The BON domain of DR_0888, an uncharacterized protein from Deinococcus radiodurans, poses a problem of mixed chemistry. The site on this target spans helices and loops, with small and branched nonpolar side chains lying beside polar groups and an arginine. A binder has to cover the nonpolar surface while compensating any polar group that it strips of water.

Target sequence: FGKSTADRVKDAFKANPVLAPLGLEVQESRGTVKVTGEVARQSQIGLINAVAGGINGVKNIDVSGVTVLQ

Starting minibinder, 79 residues: MSEEEQEELNKKELVDFKRFKENVTKNIYSFSLKDLKELYEDVEEALRKSEAKRHTEEQVEILKQVREVLKKEIEELEQ

Predicted complex (target, then binder):
């Protein structure tokens, strides 16, 4: 029984020891996953894209709500 | 935290560490050289903090494996 696509993406972030401490929020609509929160480095946005892109049901990833904290 | 609670946490974290390795390995070619170097430093930091976080030897080994996957790709791109 299904977790939503957003829940599966959020679980995948929590499964990542680099991303888990960040407490990222995830919403999904029509295959577009929007991530909000803060990251410490730009490369973590790349990791967000890689992790979320591997989840069934994700067609597009919107990271515009993610802020790099320096 | 009791020893039993710590052991349950370690088991859950082990599954998470294995997924991290899978995610990095599966997507290794999607990362730029800059991203790879930054992720390498993130993993190095996680390894330096492993004693304080009381990671098991198996969890540490997985982090070392992720570091090695990143190192090999960085070297390939820099050669």
């Amino acid at each position: 029984f299904g977790k939503s696509t957003a829940d599966r993406v959020k679980d995948a972030f929590k499964a990542n020891p680099v991303l888990a401490p960040l407490g990222l929020e995830v919403q999904e609509s029509r295959g577009t996953v929007k991530v909000t929160g803060e990251v410490a480095r730009q490369s973590q946005i790349g990791l967000i894209n890689a992790v979320a892109g591997g989840i069934n049901g994700v067609k597009n990833i919107d990271v515009s709500g993610v802020t790099v904290l320096q | 935290m009791s020893e039993e609670e710590q052991e349950e946490l370690n088991k859950k974290e082990l599954v998470d560490f294995k997924r991290f390795k899978e995610n990095v390995t599966k997507n290794i070619y999607s990362f730029s050289l800059k991203d790879l170097k930054e992720l390498y430093e993130d993993v190095e930091e996680a390894l330096r903090k492993s004693e304080a976080k009381r990671h098991t030897e198996e969890q540490v080994e997985i982090l070392k494996q992720v570091r090695e996957v990143l190192k090999k790709e960085i070297e390939e791109l820099e050669q």

All structures and effects of substitutions here are computed, and none is measured. Each trial alters the baseline, meaning the best design so far, and is compared with it.

## Trial 1: D16A

The model suggests that D16A leaves affinity for the target far higher than before. The starting design has no reliable binding pose, whereas the variant docks with A16, on helix 1, against target A15. A methyl group plausibly suits this nonpolar neighbor better than a carboxylate, which is costly to remove from water. D16A joins the baseline.

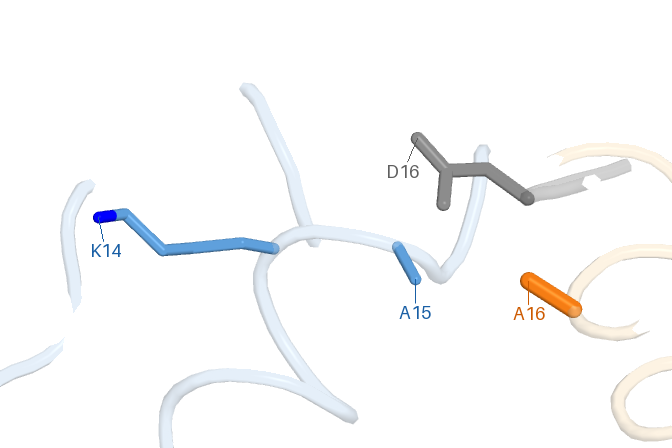
D16A beside target K14 and A15, with the old side chain in gray, the new one in orange and target residues in blue. The close-ups each come from a single predicted structure, whose polar contacts are dashed; the discussion ignores those that don't recur across predictions.

## Trial 2: E45Y

With E45Y on the binder, predicted affinity decreases relative to the baseline. E45, on helix 2, only grazes target R41, and the tyrosine finds no lasting partner. Binder F20 also loses its contact with target V18. That loss, or the removal of a negative charge near the arginine, may account for the decline. E45 stays.

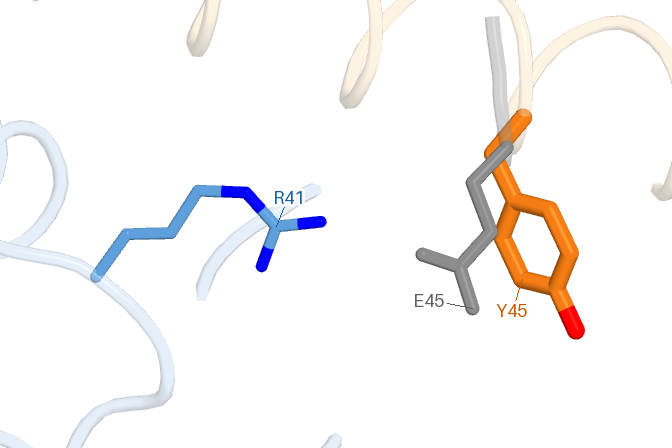
E45Y, shown with target R41.

## Trial 3: K64E

The affinity prediction for K64E shows no real departure from the baseline. Neither lysine nor glutamate at this helix 3 position makes sustained contact with the target, which probably explains why the charge reversal is tolerated. It is not carried forward.

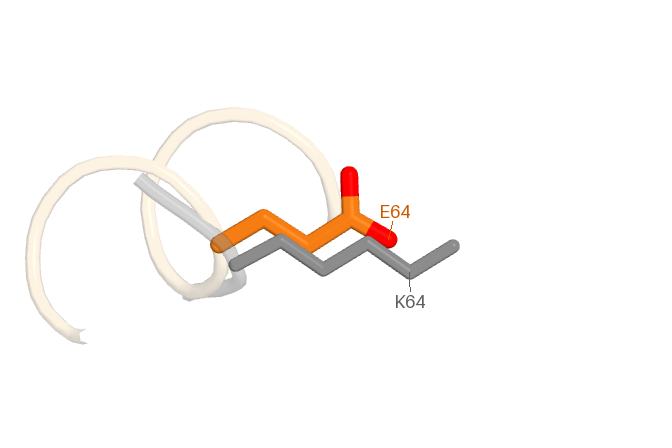
K64E, with no target residue near enough to draw.

## Trial 4: E38S

The model suggests that E38S leaves affinity far lower than before. From helix 2, E38 rests against target R41 and S43 and hydrogen-bonds to both the backbone and side chain of S43. With serine, the binder can no longer be placed with confidence. Serine is uncharged and probably too short to make the same bonds. E38 is retained.

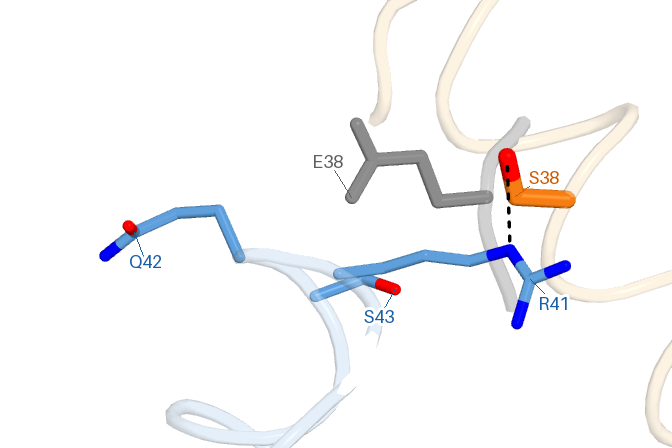
E38S beside target R41, Q42 and S43.

## Trial 5: N27K

Variant N27K roughly matches the baseline in computed affinity. Both side chains lie against target A50 from helix 1. Elsewhere, binder E38 gains a hydrogen bond to the backbone of target Q42, while binder L39 loses contact with target S43 and L47. These changes may offset each other, and the baseline keeps N27.

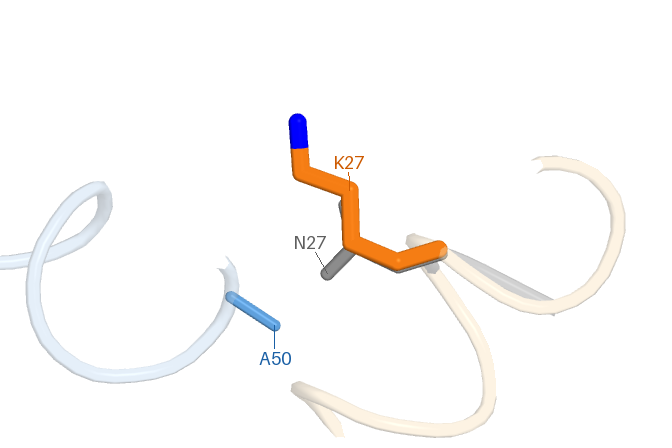
N27K next to target A50.

## Trial 6: F17Y

The affinity prediction for F17Y is a large decline from the baseline. Either ring on helix 1 meets target P17, but in the variant binder F20 loses target V18 and binder N23 loses target V51. Binder K12 also comes close to the like charge of target K3. Accommodating the added hydroxyl may disturb how the whole helix sits. F17 stays.

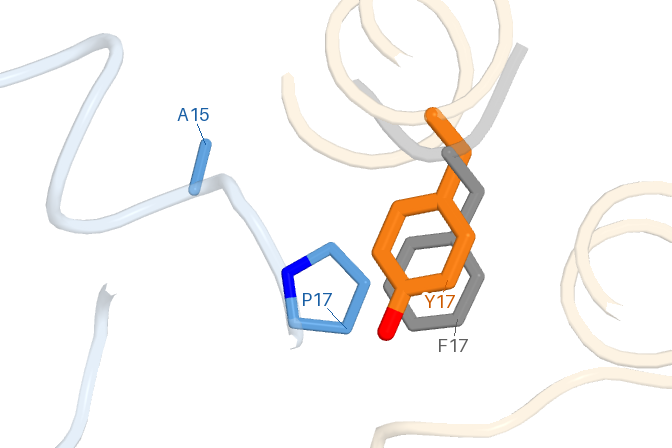
F17Y with target A15 and P17.

## Trial 7: V15P

The model suggests that V15P lowers affinity for the target. Neither residue has a stable target contact, yet binder F20 separates from target V18. Proline lacks the backbone NH used in helical hydrogen bonds, so it may distort helix 1 and affect the interface indirectly. The substitution is dropped.

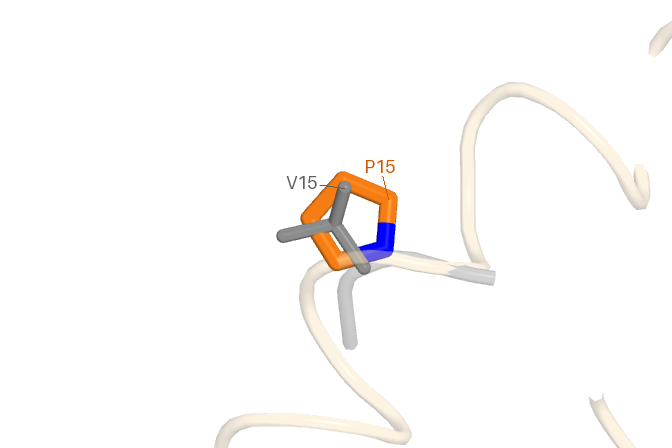
V15P, with no target residue within drawing range.

## Trial 8: D42W

With D42W on the binder, predicted affinity falls far below the baseline. D42, on helix 2, forms a salt bridge with target R41, hydrogen-bonds to target Q44 and touches target V18. The tryptophan variant yields no trustworthy pose. A neutral indole cannot replace the salt bridge and is probably too bulky for this space. D42 is kept.

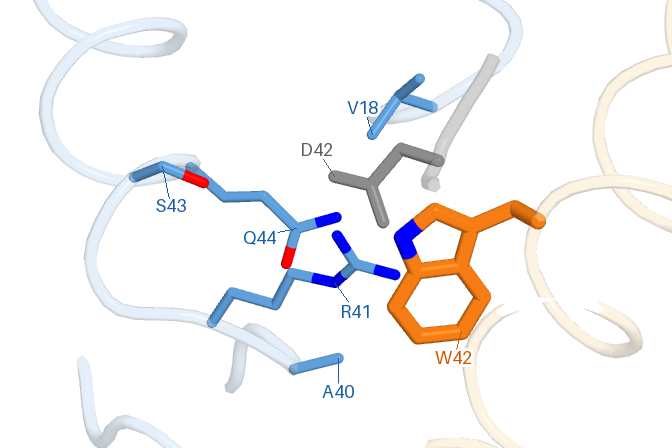
D42W among target V18, A40, R41, S43 and Q44.

## Trial 9: R19I

For R19I, the computed result is a decline in affinity from the baseline. Neither side chain holds a target contact from this helix 1 position, but the surroundings rearrange. Binder N23 gains a hydrogen bond to the backbone of target A50, and binder A46 meets target P17. Binder F20, N23 and N27 lose their packing against target V18, V51 and A50, respectively, and binder K12 approaches the positive target K3. The lost packing and added repulsion appear to outweigh the gains. R19 stays.

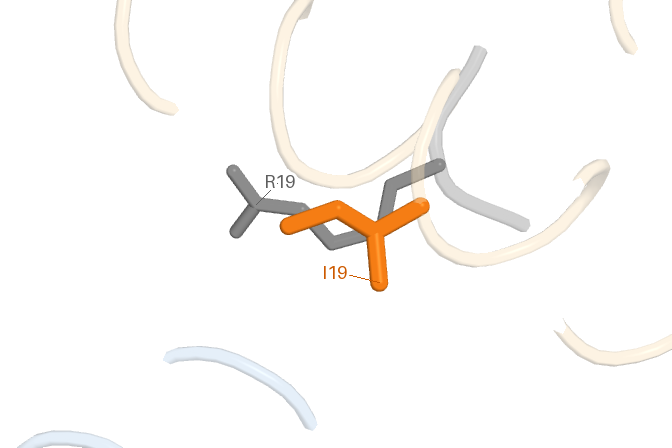
R19I, with no target residue close enough to show.

## Trial 10: E13R

The model suggests that E13R leaves affinity far higher than before. Neither glutamate nor arginine at this helix 1 position engages the target steadily, so the contacts do not explain the gain. A longer-range effect of charge is one possibility. E13R joins D16A in the baseline.

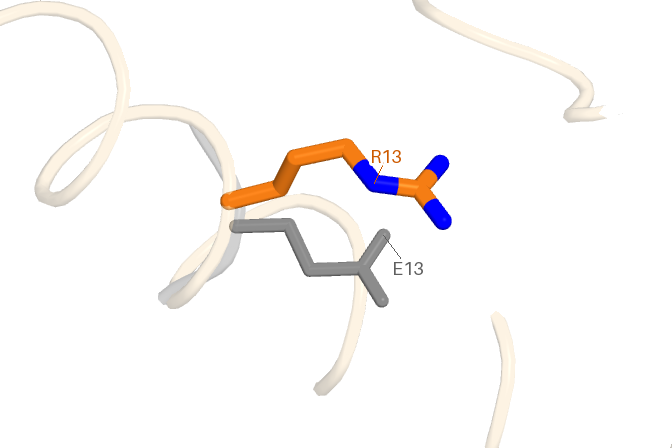
E13R, with no target residue near enough to draw.

## Trial 11: R19I

Variant R19I, now made alongside R13, has greatly decreased predicted affinity relative to the baseline. Here R19 brushes target A12, while isoleucine has no persistent partner. Binder N23, N27 and F31 lose contact with target V51, A50 and L47, respectively. In both backgrounds, then, the substitution costs packing further along the chain, suggesting that arginine helps to seat helix 1. It is again set aside.

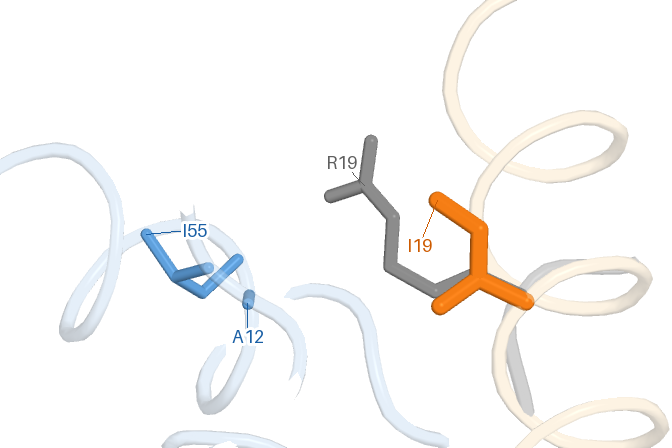
R19I with target A12 and I55.

## Trial 12: R19S

The affinity prediction for R19S is a steep decline from the baseline. Arginine's glancing contact with target A12 gives way to serine against target A50, and the pose shifts. Binder N23 now touches target G46 and hydrogen-bonds to its backbone. However, binder A16 leaves target A15, binder F20 leaves target N16 and P17, and binder K12 nears the like-charged target K3. As with isoleucine, a shorter, neutral side chain seems unable to keep the helix in position. R19 remains.

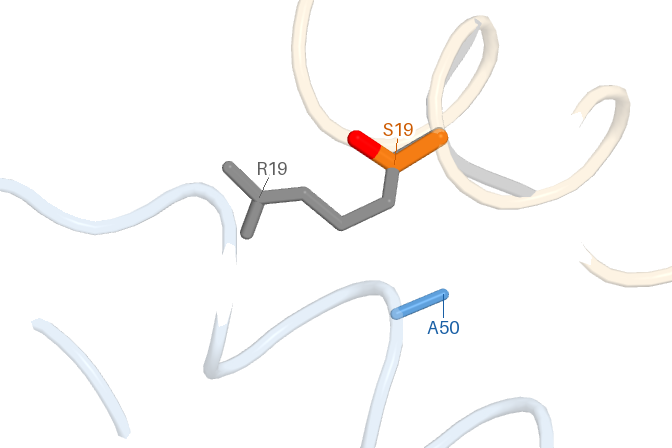
R19S near target A50, with the old binder laid onto the new pose.

## Trial 13: N23A

The model suggests that N23A raises affinity for the target. Alanine preserves the contacts that asparagine makes from helix 1 with target A50 and V51, and binder R19 now settles against target I55. A small, helix-favoring side chain probably fits this nonpolar patch without the cost of burying an amide. N23A joins D16A and E13R in the baseline.

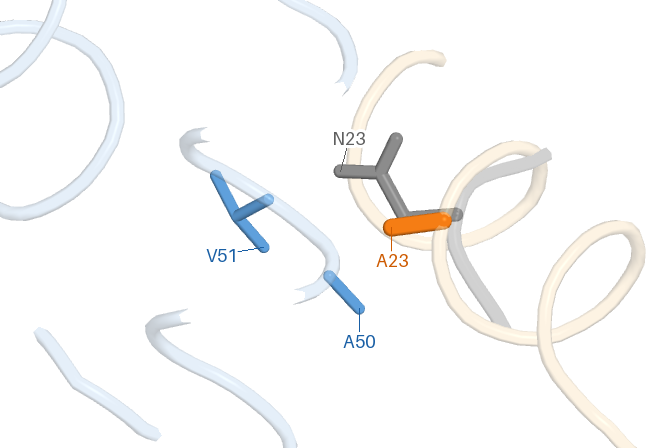
N23A beside target A50 and V51.

## Trial 14: E38Q

With E38Q on the binder, computed affinity drops far below the baseline. Glutamine still lies against target R41 and S43 and forms a hydrogen bond to R41, but the bonds to the backbone and side chain of S43 disappear. Since glutamine is nearly the size of glutamate, this result and E38S together point to a need for the carboxylate itself. E38 stays.

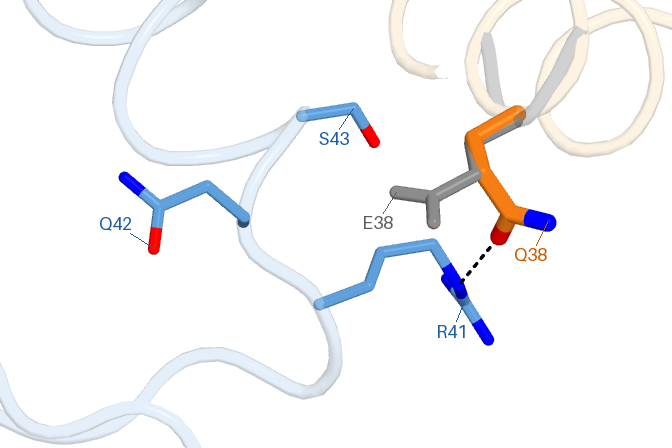
E38Q with target R41, Q42 and S43.

## Trial 15: A52S

For A52S, modelled affinity shows essentially no departure from the baseline. This helix 2 position has no lasting target contact with either residue. Binder R19 gains a hydrogen bond to the backbone of target G54 and binder F31 loses target L47, possibly an even trade. The baseline keeps A52.

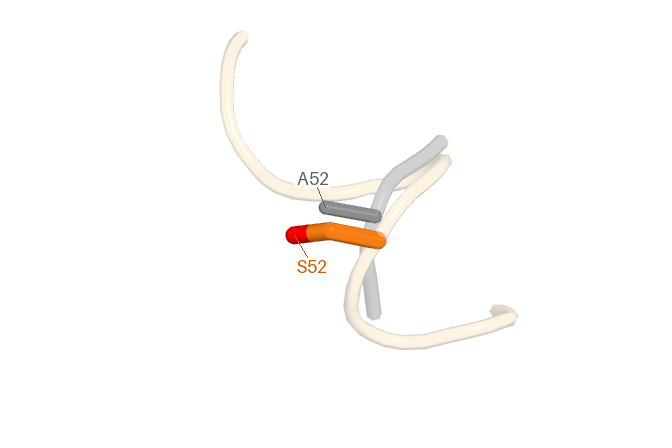
A52S, with no target residue within drawing range.

## Trial 16: F20T

The model suggests that F20T leaves affinity lower than before. From helix 1, F20 spans target N16, P17, V18 and L47. Threonine hydrogen-bonds to N16 but keeps only the packing against P17. Binder R19 gains contact with target V51 and a hydrogen bond to the backbone of target G54, and binder A46 reaches target P17. These additions apparently cannot replace the ring's broad coverage, and F20 is retained.

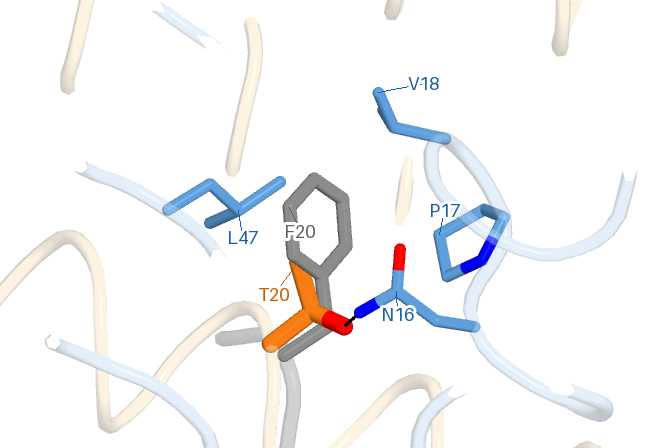
F20T among target N16, P17, V18 and L47.

## Trial 17: L63Y

Variant L63Y has sharply decreased predicted affinity relative to the baseline. L63, on helix 3, sits against target P17, whereas tyrosine meets target R41 in a different binding pose. The larger, hydroxyl-bearing ring probably does not fit the space that leucine occupies. The substitution is dropped.

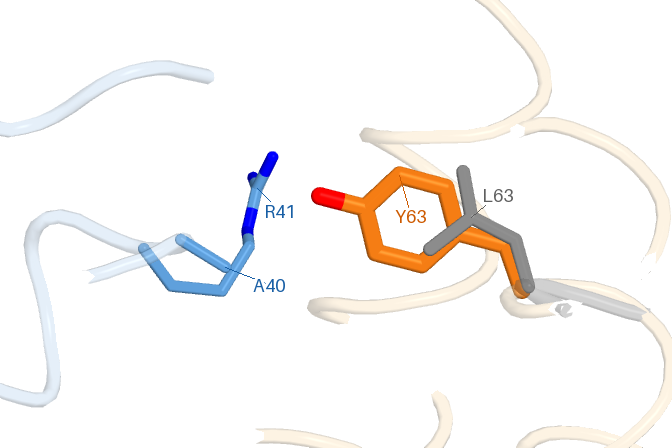
L63Y near target A40 and R41, with the old binder superimposed on the new pose.

## Trial 18: F31H

The affinity prediction for F31H is a large decline from the baseline. F31, in the loop after helix 1, covers target G46 and L47. With histidine the pose is too uncertain to assign contacts. The smaller, more polar ring is presumably a poor match for this nonpolar surface. F31 stays.

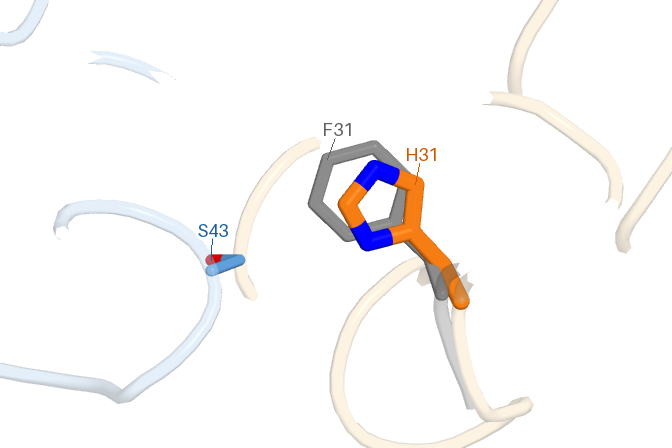
F31H near target S43, with the old binder laid onto the new pose.

## Trial 19: L63I

The model suggests that L63I leaves affinity about where it was. Isoleucine keeps leucine's contact with target P17, which binder A46 now touches as well. Taken with L63Y, this implies that the position accepts different branching if the side chain stays aliphatic and similar in size. The baseline keeps L63.

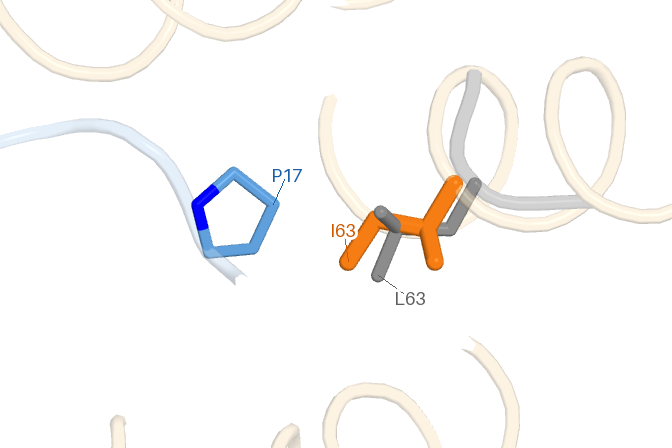
L63I next to target P17.

## Final design

The best design in the series carries E13R, D16A and N23A. Its predicted affinity is far above that of the start, and its interface is modelled with confidence.

Final sequence: MSEEEQEELNKKRLVAFKRFKEAVTKNIYSFSLKDLKELYEDVEEALRKSEAKRHTEEQVEILKQVREVLKKEIEELEQ

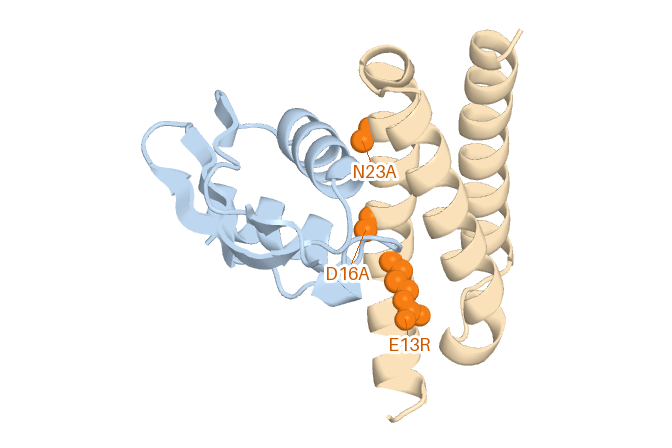
The whole final complex, with the target in pale blue, the binder in pale orange and side chains that differ from the start as orange spheres.

## What the target wants from a binder

The predictions favor small nonpolar side chains where helix 1 meets the target's helices: alanine at 16 against target A15, and at 23 against target A50 and V51. They favor phenylalanine at 17 on target P17, at 20 across target N16 to V18 and L47, and at 31 over target G46 and L47. Leucine or isoleucine at 63 adds further cover for target P17.

On helix 2, the predictions favor carboxylates, with E38 hydrogen-bonded to target S43 and D42 paired with target R41 and Q44. Binder D35 and L39 pack nearby but are untested. Arginine is preferred at 19, where it ends up against target I55, and at 13, for reasons the contacts do not reveal.

The predictions disfavor aspartate at 16, more polar replacements for the interface phenylalanines, and loss of the carboxylate at 38 or 42. They also weigh against isoleucine or serine at 19, tyrosine at 45 or 63, and proline at 15 within helix 1.